Q: The target is NAD(P)H-dependent oxidoreductase subunit E from Bacillota.

Target sequence: MEIQVCIGSGCHLKGAHFVINRLKQLINEHGSEIQIRLKASFCQEHCTEGVVLRINGEIVRRVNMDNVDEVFLAAVRKR

Starting antibody Fv, numbered sequentially along each chain: VH: EVQLVQSGPELKKPGASVKVSCKASGYTFTDYDMNWVRQAPGQGLEWMGWIDTKTGEATYADDFKGRFVFSLDTSVSTAYLQISSLKAEDTAVYYCEREGSSNNWGQGTLVTVSS VL: DIQVTQSPSSLSASVGDRVTITCITSTDVSFVLNWYQQKPGKVPKLLISGADELAPGVPSRFSGSGSGTDFTLTISSLQPEDVATYYCLQGWYGPLTFGQGTKVEIK

Predicted complex (target, then binder):
């Protein structure tokens, strides 16, 4: 499973580094269940839609510290 | 095809103002932030800041707070850089750059400030 | 501000040589570092995103590695068309910062 994080020029205003750090924690907590690769790219679509993830090719918009856990767990369950 | 087409070169005197345009095509303008990057002659790249194309909110690097203003006209998919009270050290190429997978830079706009 | 230091500032190498350029950041930027190429008289172009992912259309002789504070761009076999200045950019925390650039020339 691969998660790409959109890193736009406004990362600090949109909280991308907080989301990345939380995703690292979640990946570590679930590492015995599923192999997850976390990447960053400036090449993500919809960078004005808050923190944007690409999870196995699917775009997830408006990710923040309030919803990142739910987004992650939903992706793990869909595998 | 994504394109960023910038306005042509400018020759200005110290104290004048300049407005550089960056017209976008080939994508939904408000889906991507717009960055501005400066390159003085023979020098490296400097990130100036960006503008959120949905809200119009601009963020500037410290060296560019004050005389540098980013703006938009979303009806024509265009971003602007305005520089007031021009100084000789403002002589540079100014690039607009859209974030995203297509690695799109405008062609650059040379602004020359000389007496 | 996160400082980014590239080394070397310039280099001269022969066609076929392995070339290595490094960027060191003043603080941990995780994997959020890009590499750009600017050929003489041209606009910059993205080579590597997220430390190690080649942009579309970039030749496989280019590779990136590193995380945290130490990052490397490698050209496995230098070609004449690789004459350019190379820049890294940290995108972790604002303001975003470019390295000073590394000018690569052919002997």
């Amino acid at each position: 499973m691969e998660i790409q994080v959109c890193i736009g020029s406004g990362c600090h205003l949109k909280g991308a580094h907080f989301v990345i750090n939380r995703l690292k924690q979640l990946i570590n907590e679930h590492g015995s269940e599923i192999q997850i690769r976390l990447k960053a790219s400036f090449c993500q679509e919809h960078c004005t839609e808050g923190v944007v993830l690409r999870i196995n090719g699917e775009i997830v918009r408006r990710v923040n510290m309030d919803n990142v856990d739910e987004v992650f767990l939903a992706a793990v369950r869909k595998r | 095809e994504v394109q960023l087409v910038q306005s042509g070169p400018e020759l200005k005197k110290p104290g004048a103002s300049v407005k550089v345009s960056c017209k976008a095509s080939g994508y939904t303008f408000t889906d991507y932030d717009m960055n501005w990057v400066r390159q003085a002659p023979g020098q490296g790249l400097e990130w100036m800041g960006w503008i959120d194309t949905k809200t119009g909110e601009a963020t500037y690097a410290d060296d560019f707070k004050g005389r540098f203003v980013f703006s938009l006209d979303t009806s024509v998919s265009t971003a602007y850089l305005q520089i007031s009270s021009l100084k000789a050290e403002d002589t540079a190429v100014y690039y607009c750059e859209r974030e995203g997978s297509s690695n799109n830079w405008g062609q650059g706009t040379l602004v020359t400030v000389s007496s | 501000d996160i400082q980014v230091t590239q080394s070397p500032s310039s280099l001269s190498a022969s066609v076929g040589d392995r070339v290595t350029i490094t960027c060191i950041t003043s603080t941990d930027v995780s994997f959020v570092l890009n590499w750009y190429q600017q050929k003489p008289g041209k606009v910059p172009k993205l080579l590597i995103s997220g430390a190690d992912e080649l942009a579309p259309g970039v030749p496989s002789r280019f590779s990136g590695s590193g995380s945290g504070t130490d990052f490397t761009l490698t050209i496995s076999s230098l070609q004449p068309e690789d004459v350019a200045t190379y820049y890294c950019l940290q995108g972790w925390y604002g303001p975003l910062t470019f390295g000073q650039g590394t000018k690569v020339e052919i002997k």

A: All structures and effects of sequence changes described here are computational predictions, not measurements.

Q: What happens with heavy Asn35→Gln, heavy Lys54→Arg and light Leu89→Val?

A: The combination is predicted to be neutral. Heavy 54 trades a salt bridge with target Glu49 for a hydrogen bond to the backbone of target Thr48, and the other two positions have little or no contact. The starting design remains the reference.

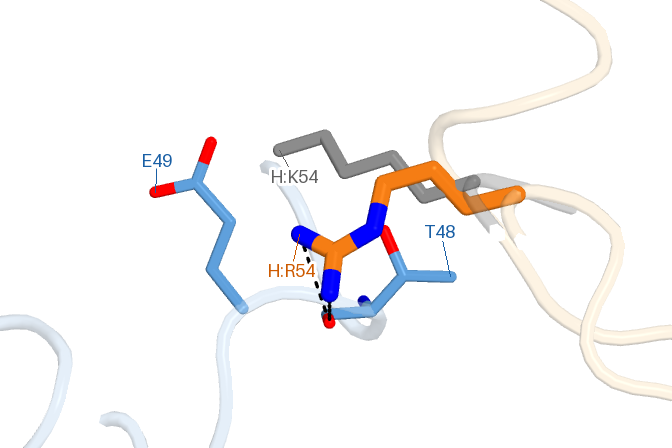
Heavy Lys54→Arg beside target Thr48 and Glu49, with the old side chain gray, the new one orange and target residues blue. The close-ups each come from a single predicted structure, whose polar contacts are dashed; a bond that most other predictions lack is treated as absent in the text.

Q: And heavy Asp31→Glu with light Phe31→Ala and Asn34→Asp?

A: Predicted affinity is far lower, and the complex cannot be modelled reliably. In the reference, light Phe31 lies against target Ile20, Leu38, Lys39 and Ala40, a patch alanine is probably too small to cover. Heavy Asp31's hydrogen bond to target His46 may also suffer.

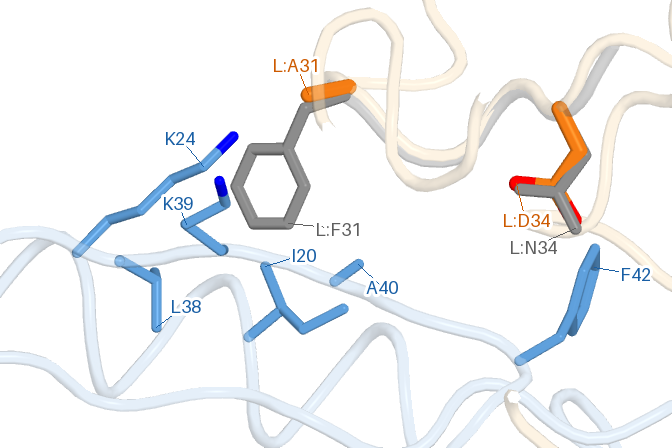
Light Phe31→Ala and Asn34→Asp, overlaid on the reference pose, with target Ile20, Leu38, Ala40 and Phe42.

Q: What about heavy Thr53→Trp and light Gly50→Val?

A: Predicted binding is much weaker, with no dependable pose. Heavy Thr53 has no lasting contact in the reference, and light Gly50 just grazes target Ala40. Either larger residue could crowd the interface.

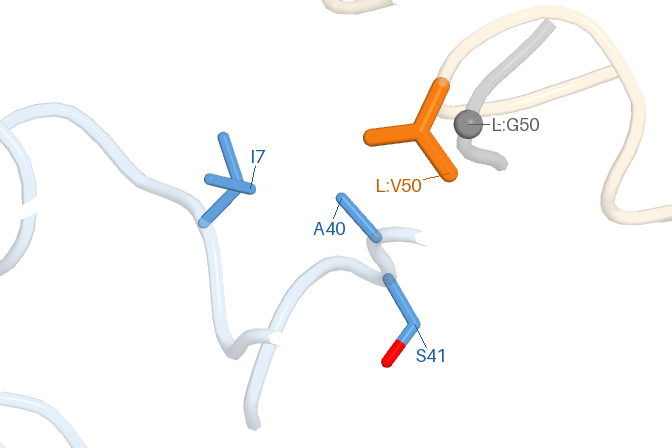
Light Gly50→Val near target Ile7, Ala40 and Ser41.

Q: How do heavy Asp31→Gln, Asp33→Ser and Glu99→Tyr fare?

A: Predicted affinity decreases, and the binder's placement is uncertain. Three acidic contacts are replaced at once: heavy Asp31 hydrogen-bonds to target His46, heavy Asp33 pairs with target Lys14, and heavy Glu99 hydrogen-bonds to both side chain and backbone of target Ser9. A bulky tyrosine is unlikely to reproduce that last arrangement.

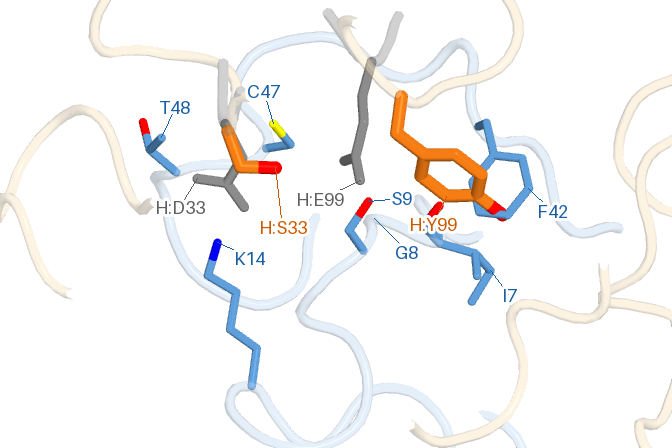
Heavy Glu99→Tyr and Asp33→Ser, overlaid on the reference pose, with target Gly8, Ser9 and Lys14.

Q: What does heavy Ser101→Ala do alongside light Gly50→Ala?

A: The pair is predicted to be deleterious, and no trustworthy pose emerges. Heavy Ser101, which rests on target Cys43, gives up its hydroxyl, while light 50 gains a methyl near target Ala40. Either could be responsible.

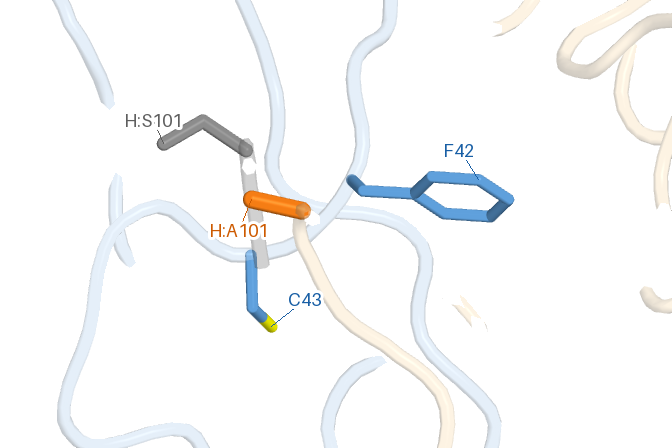
Heavy Ser101→Ala beside target Phe42 and Cys43.

Q: And heavy Asp33→Gln, heavy Gly100→Ser and light Asp52→Ser?

A: Predicted affinity is about the same, so the reference stays. Heavy 33 loses its salt bridge to target Lys14, and light 52 its bridge to target Lys39. Heavy Ser100 only brushes the target, while heavy Tyr32 picks up target Gln44. Neither bridge appears essential, perhaps because water competes for such charges.

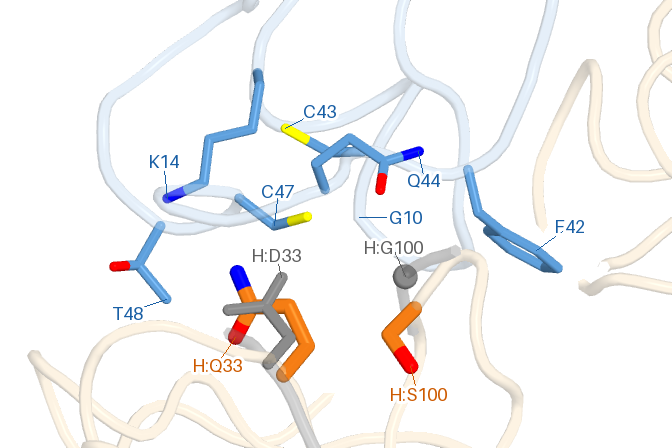
Heavy Asp33→Gln and Gly100→Ser with target Lys14, Phe42 and Cys43.

Q: What follows from light Phe31→Ala with light Tyr93→Phe?

A: Predicted affinity decreases sharply, leaving no reliable pose. Light 93 keeps the ring that meets target His17 in the reference, so the likelier cause is removing light Phe31 from the patch around target Ile20 and Leu38. Both candidates with this alanine fare badly, though each carries other changes.

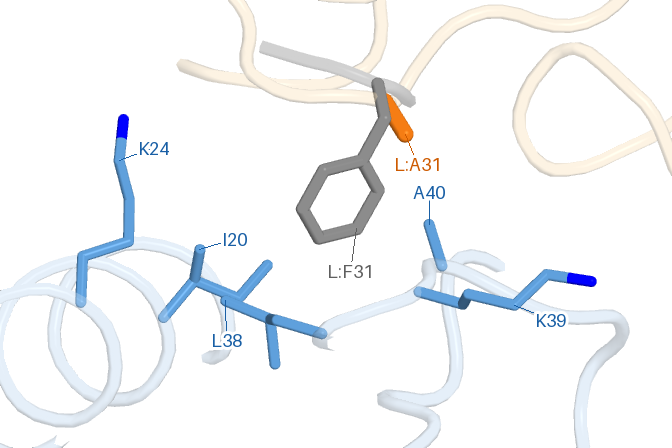
Light Phe31→Ala against target Ile20, Leu38, Lys39 and Ala40.

Q: How about light Asp52→Glu, Gly91→Met and Leu96→Trp?

A: Predicted binding is stronger, and this candidate becomes the reference. Light 91, previously out of contact, now reaches target Gly8 and Phe42. Where leucine only skimmed target Ser9, light Trp96 hydrogen-bonds to it and presses against it and target His12. The larger side chains plausibly fill empty space, outweighing light 52's lost salt bridge to target Lys39.

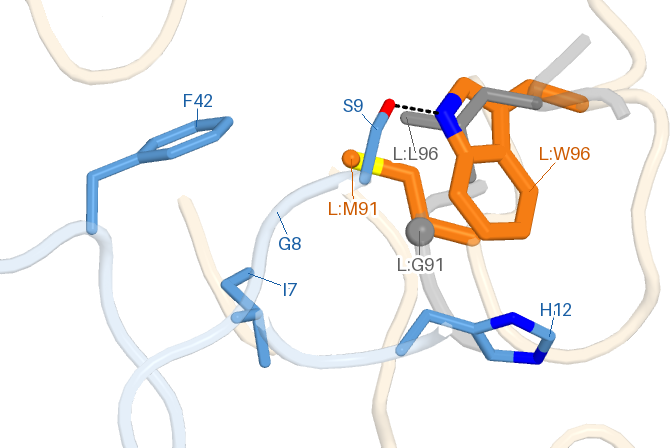
Light Gly91→Met and Leu96→Trp with target Gly8, Ser9, His12 and Phe42.

Q: What comes of heavy Tyr32→Asp and light Gly94→Leu?

A: Predicted affinity increases, making this the new reference. Light Leu94 sits against target His12, which glycine hardly reached, and that added nonpolar contact may explain the gain. Heavy 32 is only marginally in contact before and after. Target Ser9 now hydrogen-bonds to heavy Asp33 instead of light Trp96.

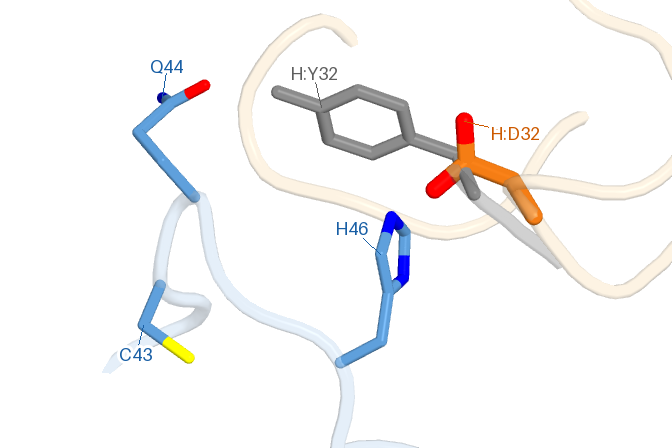
Heavy Tyr32→Asp near target Cys43, Gln44 and His46.

Q: And light Gly50→Glu with light Trp96→Phe?

A: These are predicted to be strongly deleterious, and the pose is unresolved. Glutamate brings bulk and charge close to nonpolar target Ile7 and Ala40. Phenylalanine may also cover target Gly8, Ser9 and His12 less fully than tryptophan does.

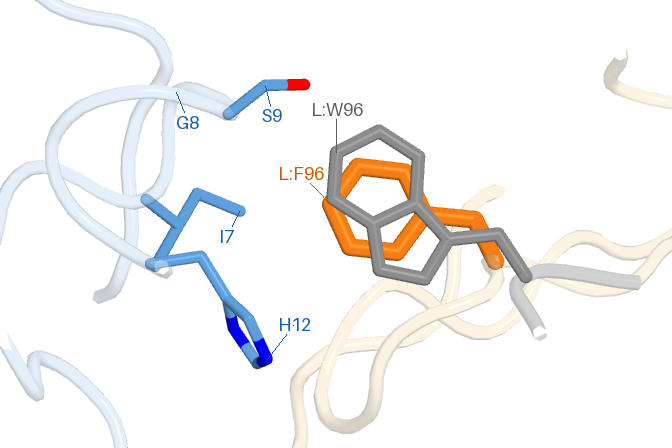
Light Trp96→Phe with target Ile7, Gly8, Ser9 and His12.

Q: What is the effect of heavy Ser101→Lys and light Tyr93→Leu?

A: Predicted affinity is higher, and both changes pass into the reference. Heavy 101 lies on target Phe42 before and after, while light 93 goes from no lasting contact to grazing target His12 and His17. Light Glu53 gains a hydrogen bond to target Ser41 but loses its salt bridge to target Lys39. These contacts do not clearly explain the gain.

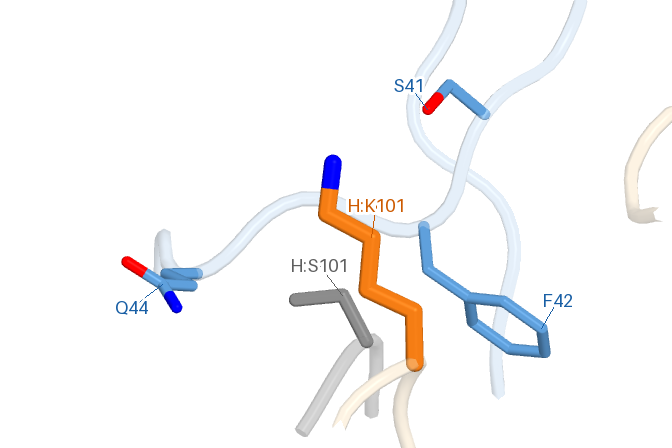
Heavy Ser101→Lys beside target Ser41, Phe42 and Gln44.

Q: What about light Ser49→Thr, Leu93→Ile and Leu94→Pro?

A: Predicted binding is weaker. Light Thr49 adds a hydrogen bond to target Ser41, light Ile93 settles against target His17, and light Pro94 still meets target His12. However, heavy Asp33 loses its packing against target Ser9, and light Trp96 against target Gly8. Proline may reshape the light loop, though the cause is not isolated.

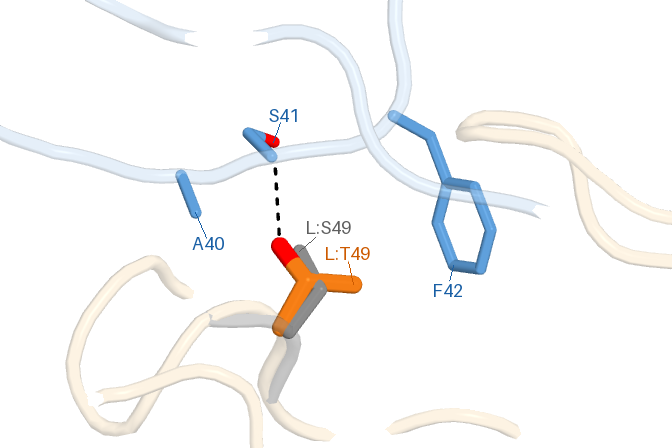
Light Ser49→Thr with target Ala40, Ser41 and Phe42.

Q: How do heavy Asp33→Asn and light Val29→Ile compare?

A: Predicted affinity is essentially unchanged, and the reference stands. Heavy Asn33 packs less against target Ser9 but keeps the hydrogen bond, suggesting that the charge is dispensable. Light 29 stays out of contact.

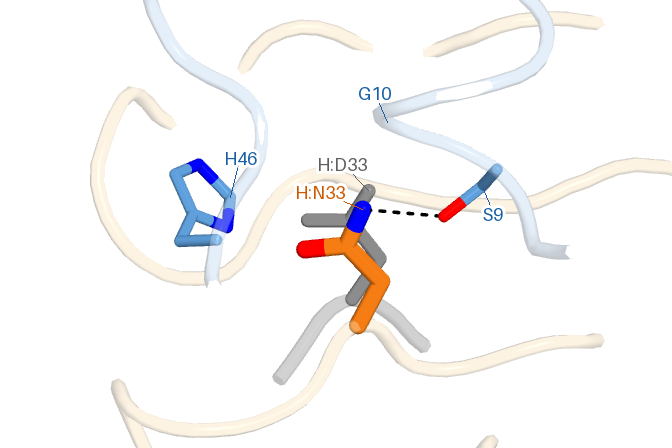
Heavy Asp33→Asn near target Ser9, Gly10 and His46.

Q: And light Gly50→Ala with light Glu52→Arg?

A: Predicted affinity is much lower, without a credible pose. Light Glu52 lies near target Lys39, which could repel an arginine, and alanine again adds bulk near target Ala40.

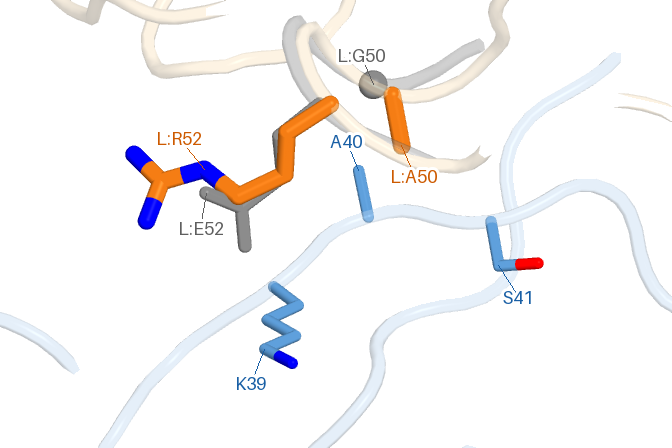
Light Gly50→Ala and Glu52→Arg, overlaid on the reference pose, with target Lys39, Ala40 and Ser41.

Q: What happens with heavy Lys101→Ser, light Leu94→Gly and light Trp96→Leu?

A: Restoring these starting residues is predicted to be highly deleterious, and the binder shifts. Light 94 and 96 let go of target Gly8, Ser9 and His12, and heavy 101 leaves target Phe42 to hydrogen-bond with the backbone of target Gln44 and Glu45. New salt bridges from heavy Asp33 and Asp52 to target Lys14 apparently cannot replace the lost packing.

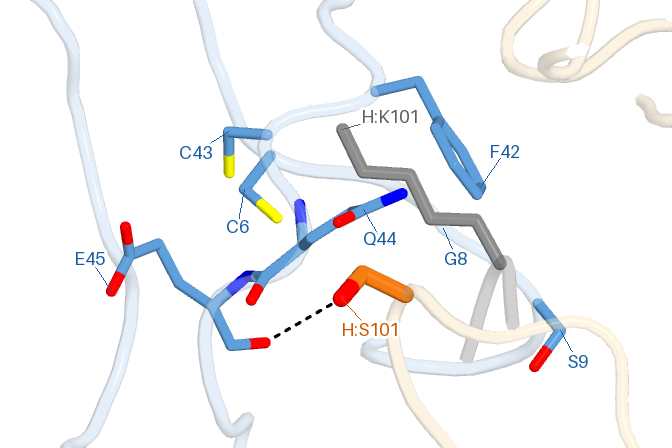
Heavy Lys101→Ser with target Phe42, Gln44 and Glu45, the reference binder overlaid on the candidate's pose.

Q: What about light Ser49→Val and Gly50→Met?

A: Predicted binding is far weaker. Light Val49 stays on target Phe42, and light Met50 gains contact with target Ile7, Ala40 and Phe42. Yet light Leu46 loses target Phe42, and light Glu53 its hydrogen bond to target Ser41. Methionine may be wedging its neighbors away.

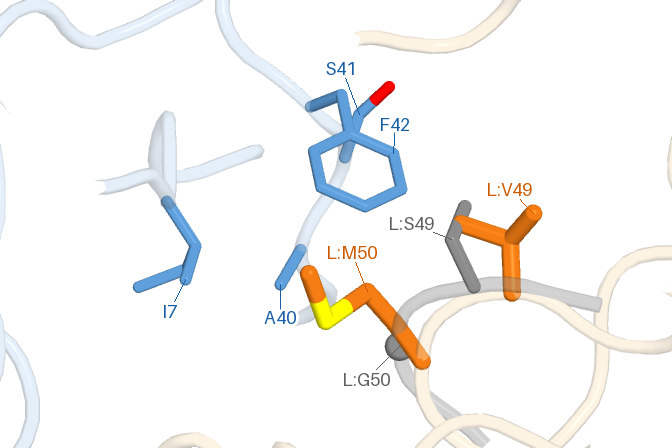
Light Gly50→Met and Ser49→Val with target Ile7, Ala40, Ser41 and Phe42.

Q: And heavy Asp33→Asn, heavy Ser102→Arg and light Val29→Ile?

A: The set is predicted to be neutral. Heavy Asn33 again keeps the bond to target Ser9, and light Ile29 makes no contact. Heavy 102, previously free, now hydrogen-bonds to target Gln44, but this seems to add little, since the candidate without the arginine fares similarly.

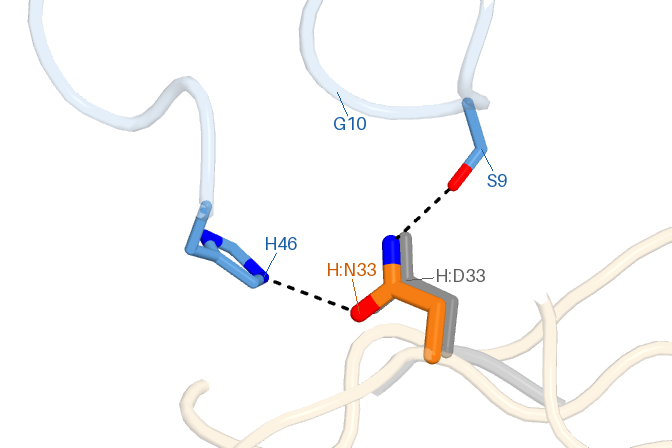
Heavy Asp33→Asn with target Ser9, Gly10 and His46.

Q: Which design is best overall?

A: The standing reference, carrying heavy Tyr32→Asp and Ser101→Lys with light Asp52→Glu, Gly91→Met, Tyr93→Leu, Gly94→Leu and Leu96→Trp. Its predicted affinity is far higher than at the start, although confidence in the modelled interface is moderate.

Its sequence is: VH: EVQLVQSGPELKKPGASVKVSCKASGYTFTDDDMNWVRQAPGQGLEWMGWIDTKTGEATYADDFKGRFVFSLDTSVSTAYLQISSLKAEDTAVYYCEREGKSNNWGQGTLVTVSS VL: DIQVTQSPSSLSASVGDRVTITCITSTDVSFVLNWYQQKPGKVPKLLISGAEELAPGVPSRFSGSGSGTDFTLTISSLQPEDVATYYCLQMWLLPWTFGQGTKVEIK

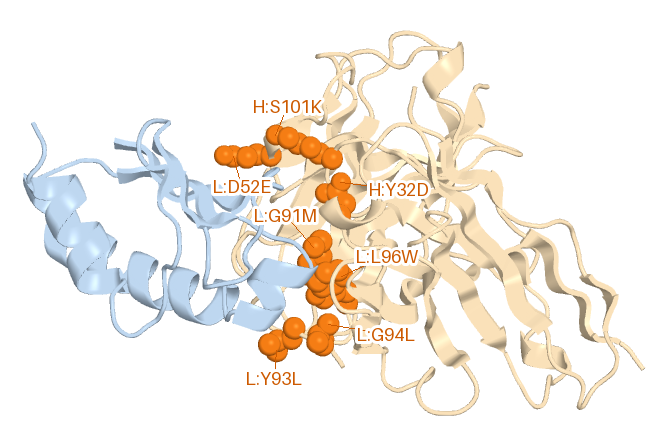
The whole final complex, target pale blue and binder pale orange, with side chains that differ from the start as orange spheres.

Q: What does this target want from a binder?

A: The predictions favor large nonpolar side chains on the light chain: Phe31 over target Ile20 and Leu38–Ala40, Trp92 on target His17, Ile20 and Asn21, and Leu94 and Trp96 covering target His12, Gly8 and Ser9 between them. Target Phe42 is surrounded by light Leu46, Ser49 and Met91 and heavy Glu99 and Lys101. Target Ser9 takes hydrogen bonds from heavy Glu99 and from aspartate or asparagine at heavy 33, while salt bridges to target Lys14 and Lys39 look expendable.

The predictions disfavor shrinking light Phe31 or Trp96, and possibly a positive charge at light 52. They favor keeping light Gly50, since every candidate with a side chain there has lower predicted affinity. Because the changes come in groups, each of these single-position preferences remains an inference.